The target is a PilZ domain-containing protein from Methylophaga, and the chain used here may be one domain of it. PilZ domains are best known as receptors for the bacterial second messenger cyclic di-GMP. The structures and affinity changes on this page are all computed; none has been measured in a laboratory.

Target sequence: MSQDYEEKRSFTRMRVETTVRFSVNRNSDITYEGLSRDLSATGLLMQADYAPPLGAELHLEMHTDNERLPPFVADGEVLRVEADPAESGKYLISVALNSTQ

The binder is an antibody Fv with a heavy chain (HC) and a light chain (LC), each numbered sequentially from its first residue.

Starting design: VH: EVQLQESGPSLVKPSQTLSLTCSVTGDISNLPFWSWIRKFPGNKLEYMGYILNDGDAFYHPSLKSRISITRDTSKNQYYLQLNSVTTEDTATYYCARLNSPYWGQGTSVTVSS VL: DIVLTQSPATLSVTPGDSVSLSCRASQSVNGSVHWYQQKSHESPRLLIKYVSTLESGIPSRFSGSGSGTDFTLSINSVETEDFGMYFCQQSTPSTITFGGGTKLEIK

A model of the two together, with the target as the first chain:
């Protein structure tokens, strides 16, 4: 319990701006890319060129710099999509993550 | 199985606040997009707003100055307050979850002096 | 605000006919279009989500299509229980709106 809690908190603090590959509403034929901005066990904030629909189901993978490690894989639901005021043509996307495996 | 039920007054006087409750079977603390929708006479639907699982709420711009959506996860309820009502707020009010099959039965509210 | 225009306003058909209901958005809605059926004295019933995904328990005679600003709900061989109101709804991040509805009635 506390070890899992500590690991989740550490993960969040250490994995900003990782590439996120994701598909929307189980359409695996189309993959989008984004950059993580903040990650926790229950939520992801990412930036992308694509604005997914509110409430959409996402299947997402984040790859570390070490290609020998498996990617972080999760499913989630889109909570918010806002234009990024710092970068034209980009969106900030808040995702509620389902329990991970 | 998820069930939603609206409750509140069926008659409200102009200038008063309409307050409605949505009761949900099951814990709503982990699910987003608990919403209020209304249907006017003449079959026009209006999406009023929703509340996320962290308490953040979004409102239709035309209602933003007088609407509030809140929740109490310990009671599995969420609430609508609509201030300063007029006869144009007469409608059937539904609670629902965005883009989902989960809708309440609806409650008819008449605004009349 | 994104306006959804449904046409026709009323569609009169005989059971067994195949029909298409139109929903046109005033600007692109990025695949965030959903379709509901509402019969008298009932709550709206979700039929189709995200343009073309059939909701669980909905008969396969219902289908959805479209992209950009033009979306269609199709009913293949209308049955007597299908008469009622049909609404499209969009859920873009900026707004959530419903169309004005199409009444499907018996001829």

The site combines a loop, including Ala51, Pro53 and Leu54, with neighbouring strands that run through Gly55, Glu77 to Ala83, Tyr91 and Ala96. Much of it is greasy, but Glu77, Arg80 and Glu82 add charge. In the starting model, HC Phe33 lies across Leu54, Gly55 and the Glu77 to Leu79 stretch, while HC Asp54 and Asp56 both pair with Arg80. On the light chain, Tyr50 covers Pro53 and its surroundings. This design is the first reference.

## Variant 1: HC P32I, D54E, D56N

Three heavy-chain mutations come together. In the reference, Pro32 in CDR-H1 rests against target Glu77 and Leu79, and Asp54 and Asp56 in CDR-H2 each form a salt bridge with target Arg80. The variant is expected to reduce affinity greatly, so the reference stays. The model finds no reliable placement for the new side chains. D56N removes one negative charge facing Arg80, which may contribute, but the three effects cannot be separated.

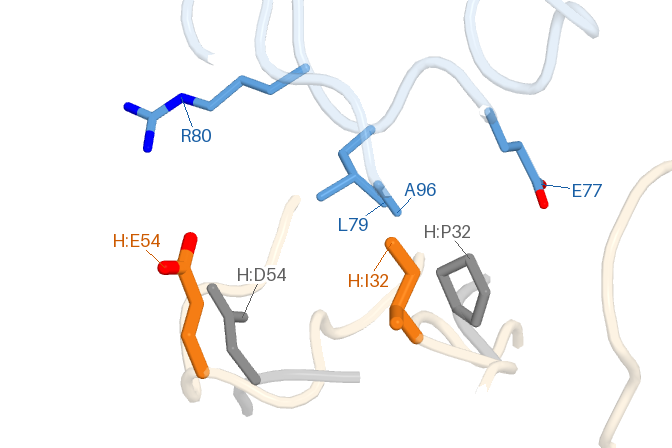
HC P32I and D54E, with old side chains in gray, new ones in orange and target residues Glu77, Leu79, Arg80 and Ala96 in blue. Throughout, dashed lines are the polar contacts of just the one model drawn; the text follows the consensus of the predictions, so the two can differ.

## Variant 2: HC Y50F and D54N, LC I96D

HC Tyr50 has only slight contact with target Leu54 and Leu79, and LC Ile96 in CDR-L3 just grazes Leu54. HC Asp54 holds its salt bridge with Arg80. Together, the mutations are expected to reduce affinity, and the reference is kept. The binder now sits elsewhere on the target: Phe50 lies on Leu39, Ser40 and Ala41, Asn54 bonds to Thr64 and the Pro70 backbone, and Asp96 bonds to Thr42 and the Ala41 backbone. Losing the charge that pairs with Arg80 may loosen the original placement, though the other two mutations could matter as much.

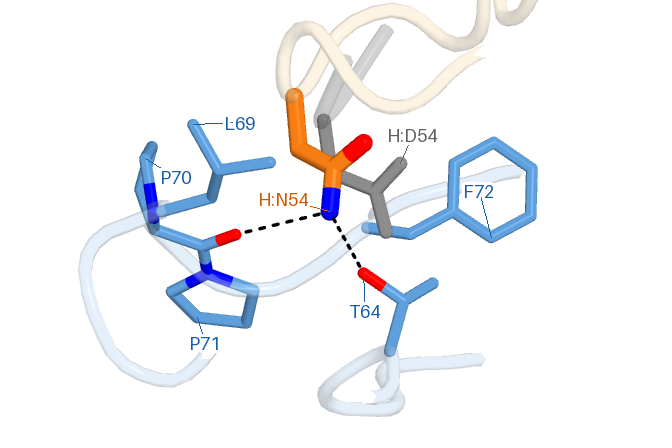
HC D54N, with the old binder laid onto the new pose, near target Thr64, Leu69, Pro70, Pro71 and Phe72.

## Variant 3: LC N30D

Asn30 in CDR-L1 uses its side chain to hydrogen-bond to the backbone of target Ala51. The mutation swaps its amide for a charged acid of similar size. Affinity is expected to stay about the same, and the reference does not change. Asp30 loses the hydrogen bond and keeps only light contact with target Tyr50 and Pro53, which suggests that this bond contributes little.

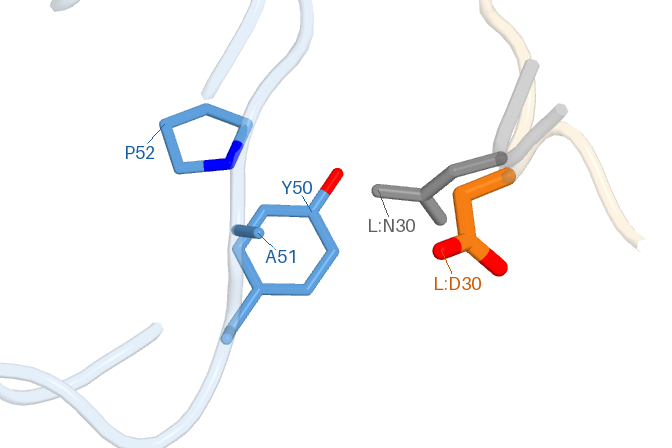
LC N30D beside target Tyr50, Ala51 and Pro52.

## Variant 4: LC P93E

Pro93 in CDR-L3 sits against target Val81. The mutation replaces this compact, nonpolar residue with a longer, negatively charged one. It is expected to enhance affinity, and the variant becomes the new reference. Glu93 gives up the Val81 contact and only brushes Leu54, so the modelled contacts do not explain the gain.

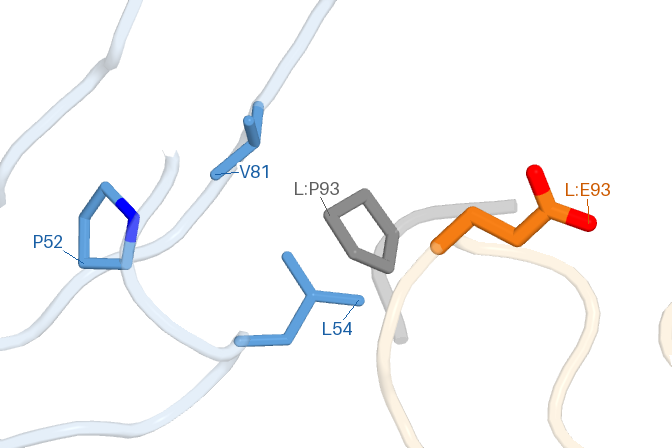
LC P93E near target Pro52, Leu54 and Val81.

## Variant 5: LC Y50W

Tyr50 in CDR-L2 packs against target Asn25, Pro53 and Ala56, and its side chain hydrogen-bonds to the backbone of Gly55 and Ala56. Tryptophan is larger but has no hydroxyl group. The mutation is expected to enhance affinity, and this variant is now the reference. Trp50 loses both hydrogen bonds, keeps the packing and extends it to Gly55, while LC Asn30 gains a hydrogen bond to target Tyr50. The broader aromatic surface probably outweighs the lost polar contacts.

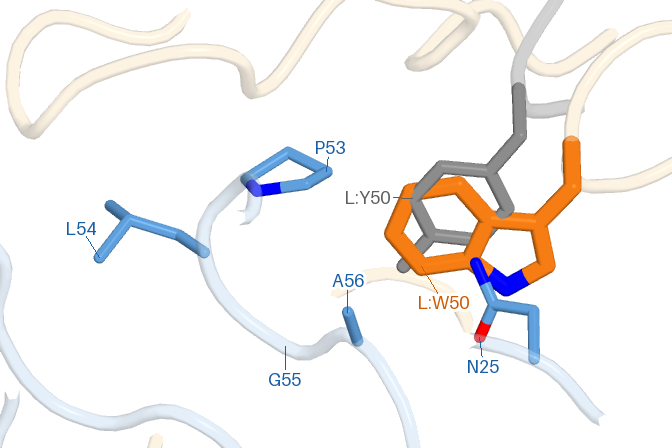
LC Y50W against target Asn25, Pro53, Leu54, Gly55 and Ala56.

## Variant 6: LC S91N

Ser91 in CDR-L3 meets target Leu54 through a hydrogen bond between the two backbones. The mutation adds a longer, polar side chain. Predicted affinity is essentially unchanged, so the reference carries on as before. Asn91 keeps the backbone pairing and adds a side-chain hydrogen bond to the Leu54 backbone. The extra bond may simply repay the cost of burying a polar group.

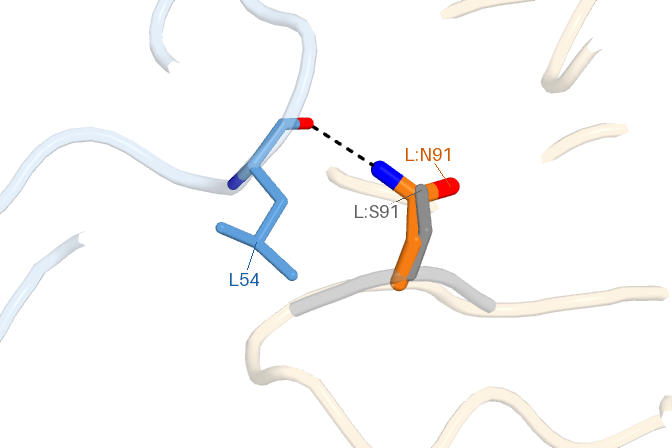
LC S91N at target Leu54.

## Variant 7: HC L52G and N99F, LC T92R

HC Leu52 in CDR-H2 packs on target Leu79 and Arg80. HC Asn99 in CDR-H3 has slight contact with Leu54, and LC Thr92 in CDR-L3 has slight contact with Pro53 and Leu54. The combination is expected to enhance affinity, and it becomes the reference. Gly52 barely meets Leu79, while Phe99 now covers Leu54. Arg92 stacks on Tyr91 and hydrogen-bonds to it and to the Ala51 backbone. The binder also shifts: HC Tyr50 now packs on Arg80 and bonds to the Leu79 backbone, while HC Arg97 loses its salt bridge with Glu77. Aromatic cover over Leu54 is a plausible source of the gain, but this variant alone cannot show which mutation matters.

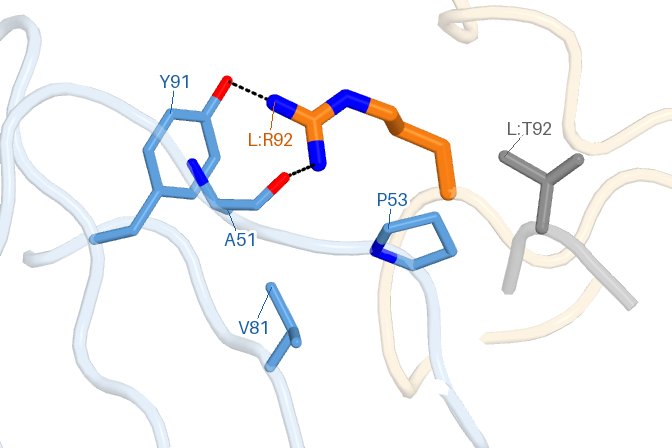
LC T92R near target Ala51, Pro53, Val81 and Tyr91.

## Variant 8: HC Y50V, LC S32I and S94D

HC Tyr50 packs on target Arg80 and hydrogen-bonds to the Leu79 backbone. LC Ser32 lightly touches Pro53, and LC Ser94 bonds to the Val81 backbone through both its own backbone and its side chain. A large reduction in affinity is expected, and the reference holds. No dependable placement emerges for the new residues. Valine has neither the ring nor the hydroxyl of Tyr50, which may hurt, but the light-chain mutations could share the blame.

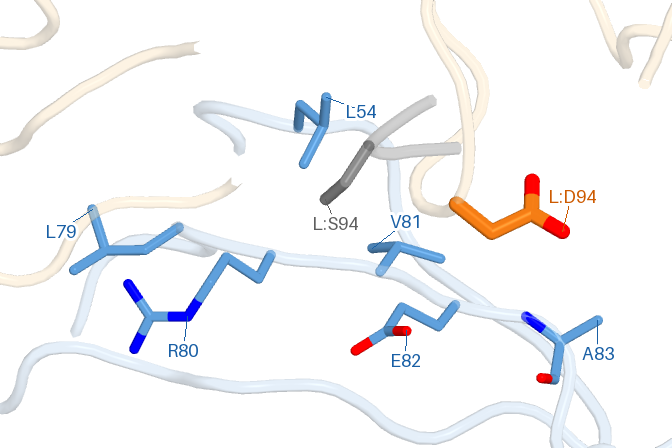
LC S94D, laid onto the earlier design's pose, with target Leu54, Leu79, Arg80, Val81, Glu82 and Ala83.

## Variant 9: HC F33Y, LC S32N and S91G

HC Phe33 packs on target Leu54, Gly55 and Leu79. LC Ser32 and Ser91 make only slight contact, with Pro53 and Leu54 respectively. This variant is expected to reduce affinity sharply, leaving the reference in place. Tyr33 moves to Glu77, Val78 and Leu79, Asn32 reaches Pro53 and the Leu54 backbone, and Gly91 pairs with Leu54 through its backbone. With so many contacts kept or gained, the model does not account for the size of the loss.

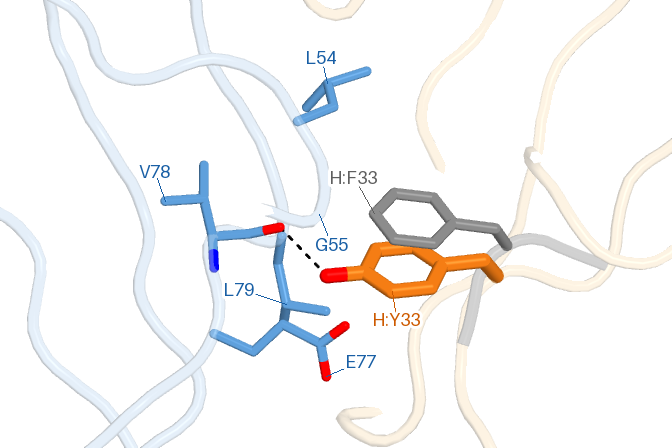
HC F33Y near target Leu54, Gly55, Glu77, Val78 and Leu79.

## Variant 10: HC F99N

This single mutation returns position 99 to asparagine. In the reference, Phe99 packs on target Leu54. Affinity is expected to fall by a large margin, so Phe99 is retained. Asn99 hardly meets Leu54, and HC Asp54 and Phe58 lose their packing on Leu79 and Arg80. HC Arg97 regains its salt bridge with Glu77, but that does not compensate. The likely reason is that a small polar side chain covers greasy Leu54 poorly.

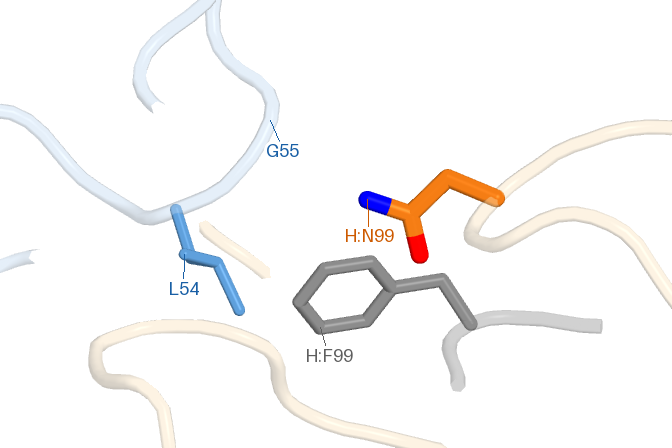
HC F99N beside target Leu54 and Gly55.

## Variant 11: HC D54N, LC S32G and S91P

HC Asp54 packs on target Leu79 and forms a salt bridge with Arg80. LC Ser32 and Ser91 contribute only light contact with Pro53 and Leu54. The three mutations together are expected to reduce affinity strongly, and the reference remains. The modelled complex is not reliable enough to read new contacts. Asparagine has no charge to offer Arg80, a plausible part of the problem, but the light-chain mutations are not ruled out.

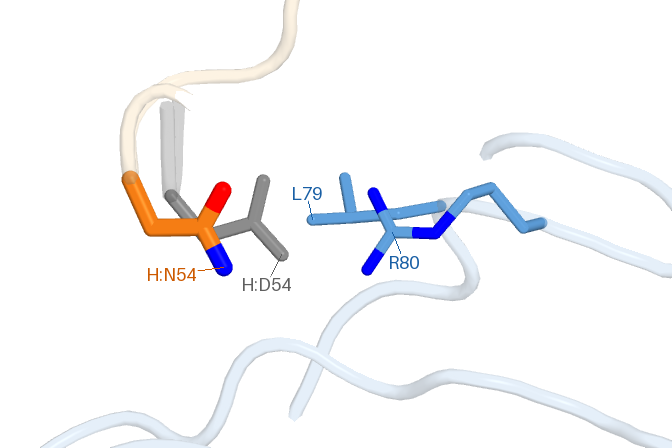
HC D54N, laid onto the earlier design's pose, with target Leu79 and Arg80.

## Variant 12: LC R92M

Arg92 packs on target Tyr91 and hydrogen-bonds to both Tyr91 and the Ala51 backbone. Methionine keeps a long side chain but loses the charge. The expected affinity barely moves, and the reference keeps Arg92. Met92 still packs on Tyr91 without the hydrogen bonds, so contact with the ring may be enough here.

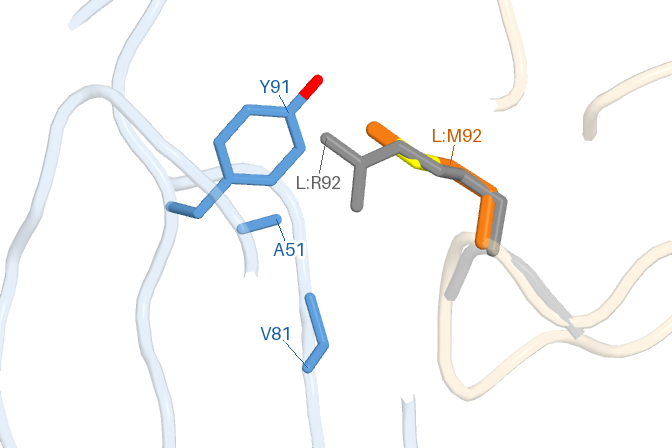
LC R92M near target Ala51, Val81 and Tyr91.

## Variant 13: HC Y50E

Tyr50 packs on target Arg80 and hydrogen-bonds to the Leu79 backbone. The mutation replaces the aromatic ring with an acid, close to a positively charged residue. It is expected to reduce affinity greatly, and the reference is untouched. No trustworthy placement results. An opposite charge near Arg80 apparently does not make up for the lost ring.

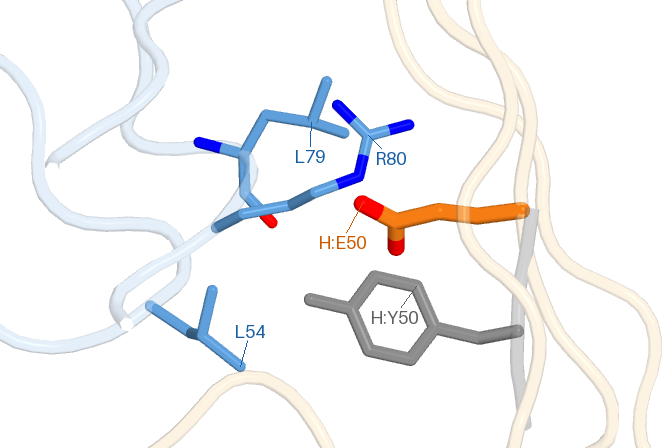
HC Y50E near target Leu54, Leu79 and Arg80.

## Variant 14: LC W50V

Trp50 packs on target Pro53. The mutation leaves a much smaller, non-aromatic side chain. A large drop in affinity is expected, and Trp50 stays in the reference. Val50 makes no lasting contact with the target, the binder shifts, and HC Asp54 and Phe58 lose their packing on Leu79 and Arg80. Valine is probably too small to cover Pro53.

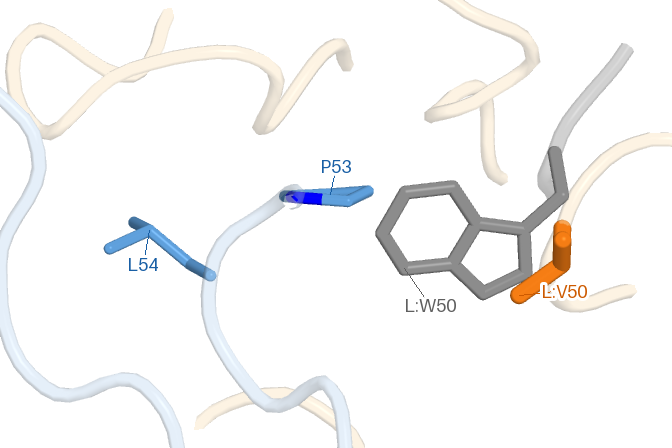
LC W50V beside target Pro53 and Leu54.

## Variant 15: HC D56S

Asp56 forms a salt bridge with target Arg80. Serine is shorter and uncharged, though it can still hydrogen-bond. The mutation is expected to reduce affinity substantially, so Asp56 remains. Ser56 does hydrogen-bond to Arg80, but HC Tyr50 no longer packs there. A neutral contact seems a weak substitute for a charged one.

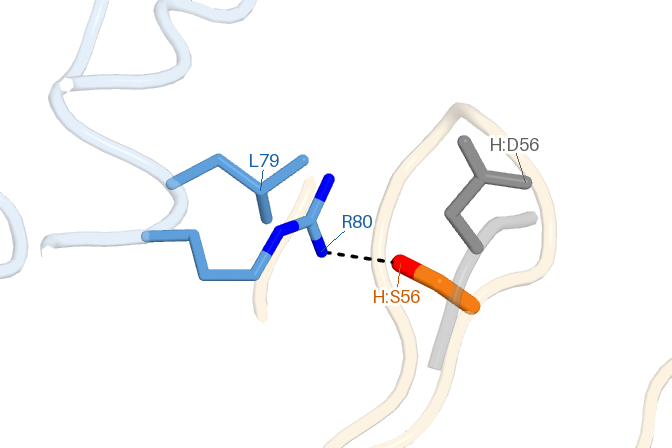
HC D56S near target Leu79 and Arg80.

## Variant 16: HC F33I and Y50I, LC R92M

HC Phe33 covers target Leu54, Gly55 and Leu79. HC Tyr50 packs on Arg80 and bonds to the Leu79 backbone, and LC Arg92 engages Tyr91 and the Ala51 backbone. The combination is expected to reduce affinity severely, and the reference survives. Ile33 packs on Glu77 and Leu79, Ile50 only on Leu79, and Met92 has no stable contact. The binder shifts, and HC Asp54 loses its salt bridge with Arg80. Since R92M alone is nearly neutral, the loss of one or both aromatic rings is the likelier cause.

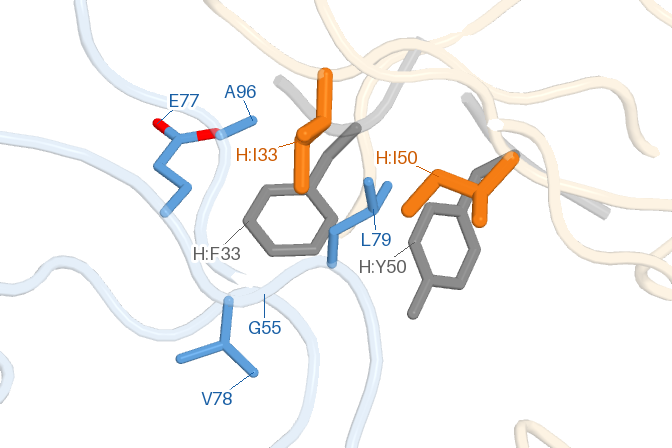
HC F33I and Y50I, with the old binder laid onto the new pose, near target Gly55, Glu77, Val78, Leu79 and Ala96.

## Variant 17: LC S32Y

Ser32 in CDR-L1 lightly touches target Pro53. The mutation puts a large aromatic residue there. Predicted affinity is about level with the reference, which is not replaced. Tyr32 packs on Pro52 and Pro53 and hydrogen-bonds to target Tyr50 and the Ala51 backbone, while HC Tyr50 loses its packing on Arg80. The gains and the loss may roughly cancel.

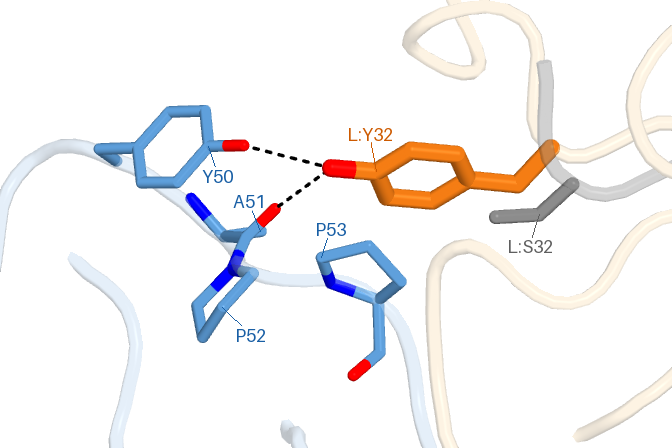
LC S32Y with target Tyr50, Ala51, Pro52 and Pro53.

## The best design

The best design overall is the reference set by variant 7. It carries HC L52G and N99F with LC Y50W, T92R and P93E, and is expected to enhance affinity greatly over the starting design.

Final design: VH: EVQLQESGPSLVKPSQTLSLTCSVTGDISNLPFWSWIRKFPGNKLEYMGYIGNDGDAFYHPSLKSRISITRDTSKNQYYLQLNSVTTEDTATYYCARLFSPYWGQGTSVTVSS VL: DIVLTQSPATLSVTPGDSVSLSCRASQSVNGSVHWYQQKSHESPRLLIKWVSTLESGIPSRFSGSGSGTDFTLSINSVETEDFGMYFCQQSRESTITFGGGTKLEIK

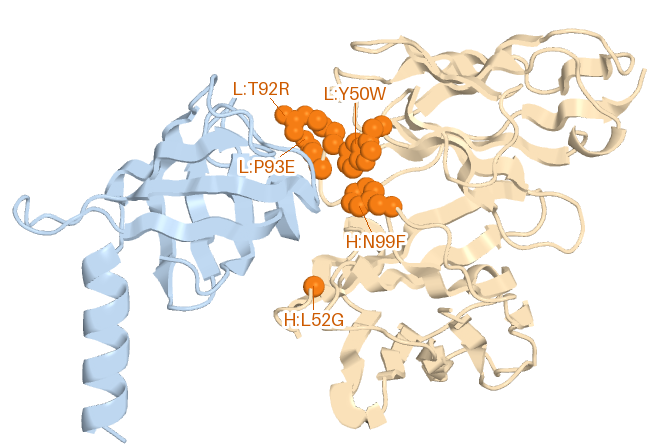
The whole final complex, with the target in pale blue, the binder in pale orange and the side chains that differ from the start as orange spheres.

## What this target wants from a binder

The predictions favor aromatic cover over the greasy surface and negative charge at Arg80. The clearest evidence comes from single mutations. HC position 99 needs a ring over Leu54, LC position 50 a large aromatic over Pro53, and HC position 50 tyrosine rather than an acid. HC position 56 needs aspartate for Arg80, since serine falls well short.

Other positions are less certain. HC Asp54 also pairs with Arg80, and every variant that changes it does worse, but always alongside other mutations. The same caution applies to HC Phe33, where neither tyrosine nor isoleucine is tested alone. Glutamate is favored over proline at LC position 93, for reasons the contacts do not show.

The light chain has room to vary: single changes at positions 30, 32, 91 and 92 leave predicted affinity about level. What to avoid is trading the key rings for small or polar side chains, neutralizing the acids that face Arg80, or counting on an added hydrogen bond to bring a gain.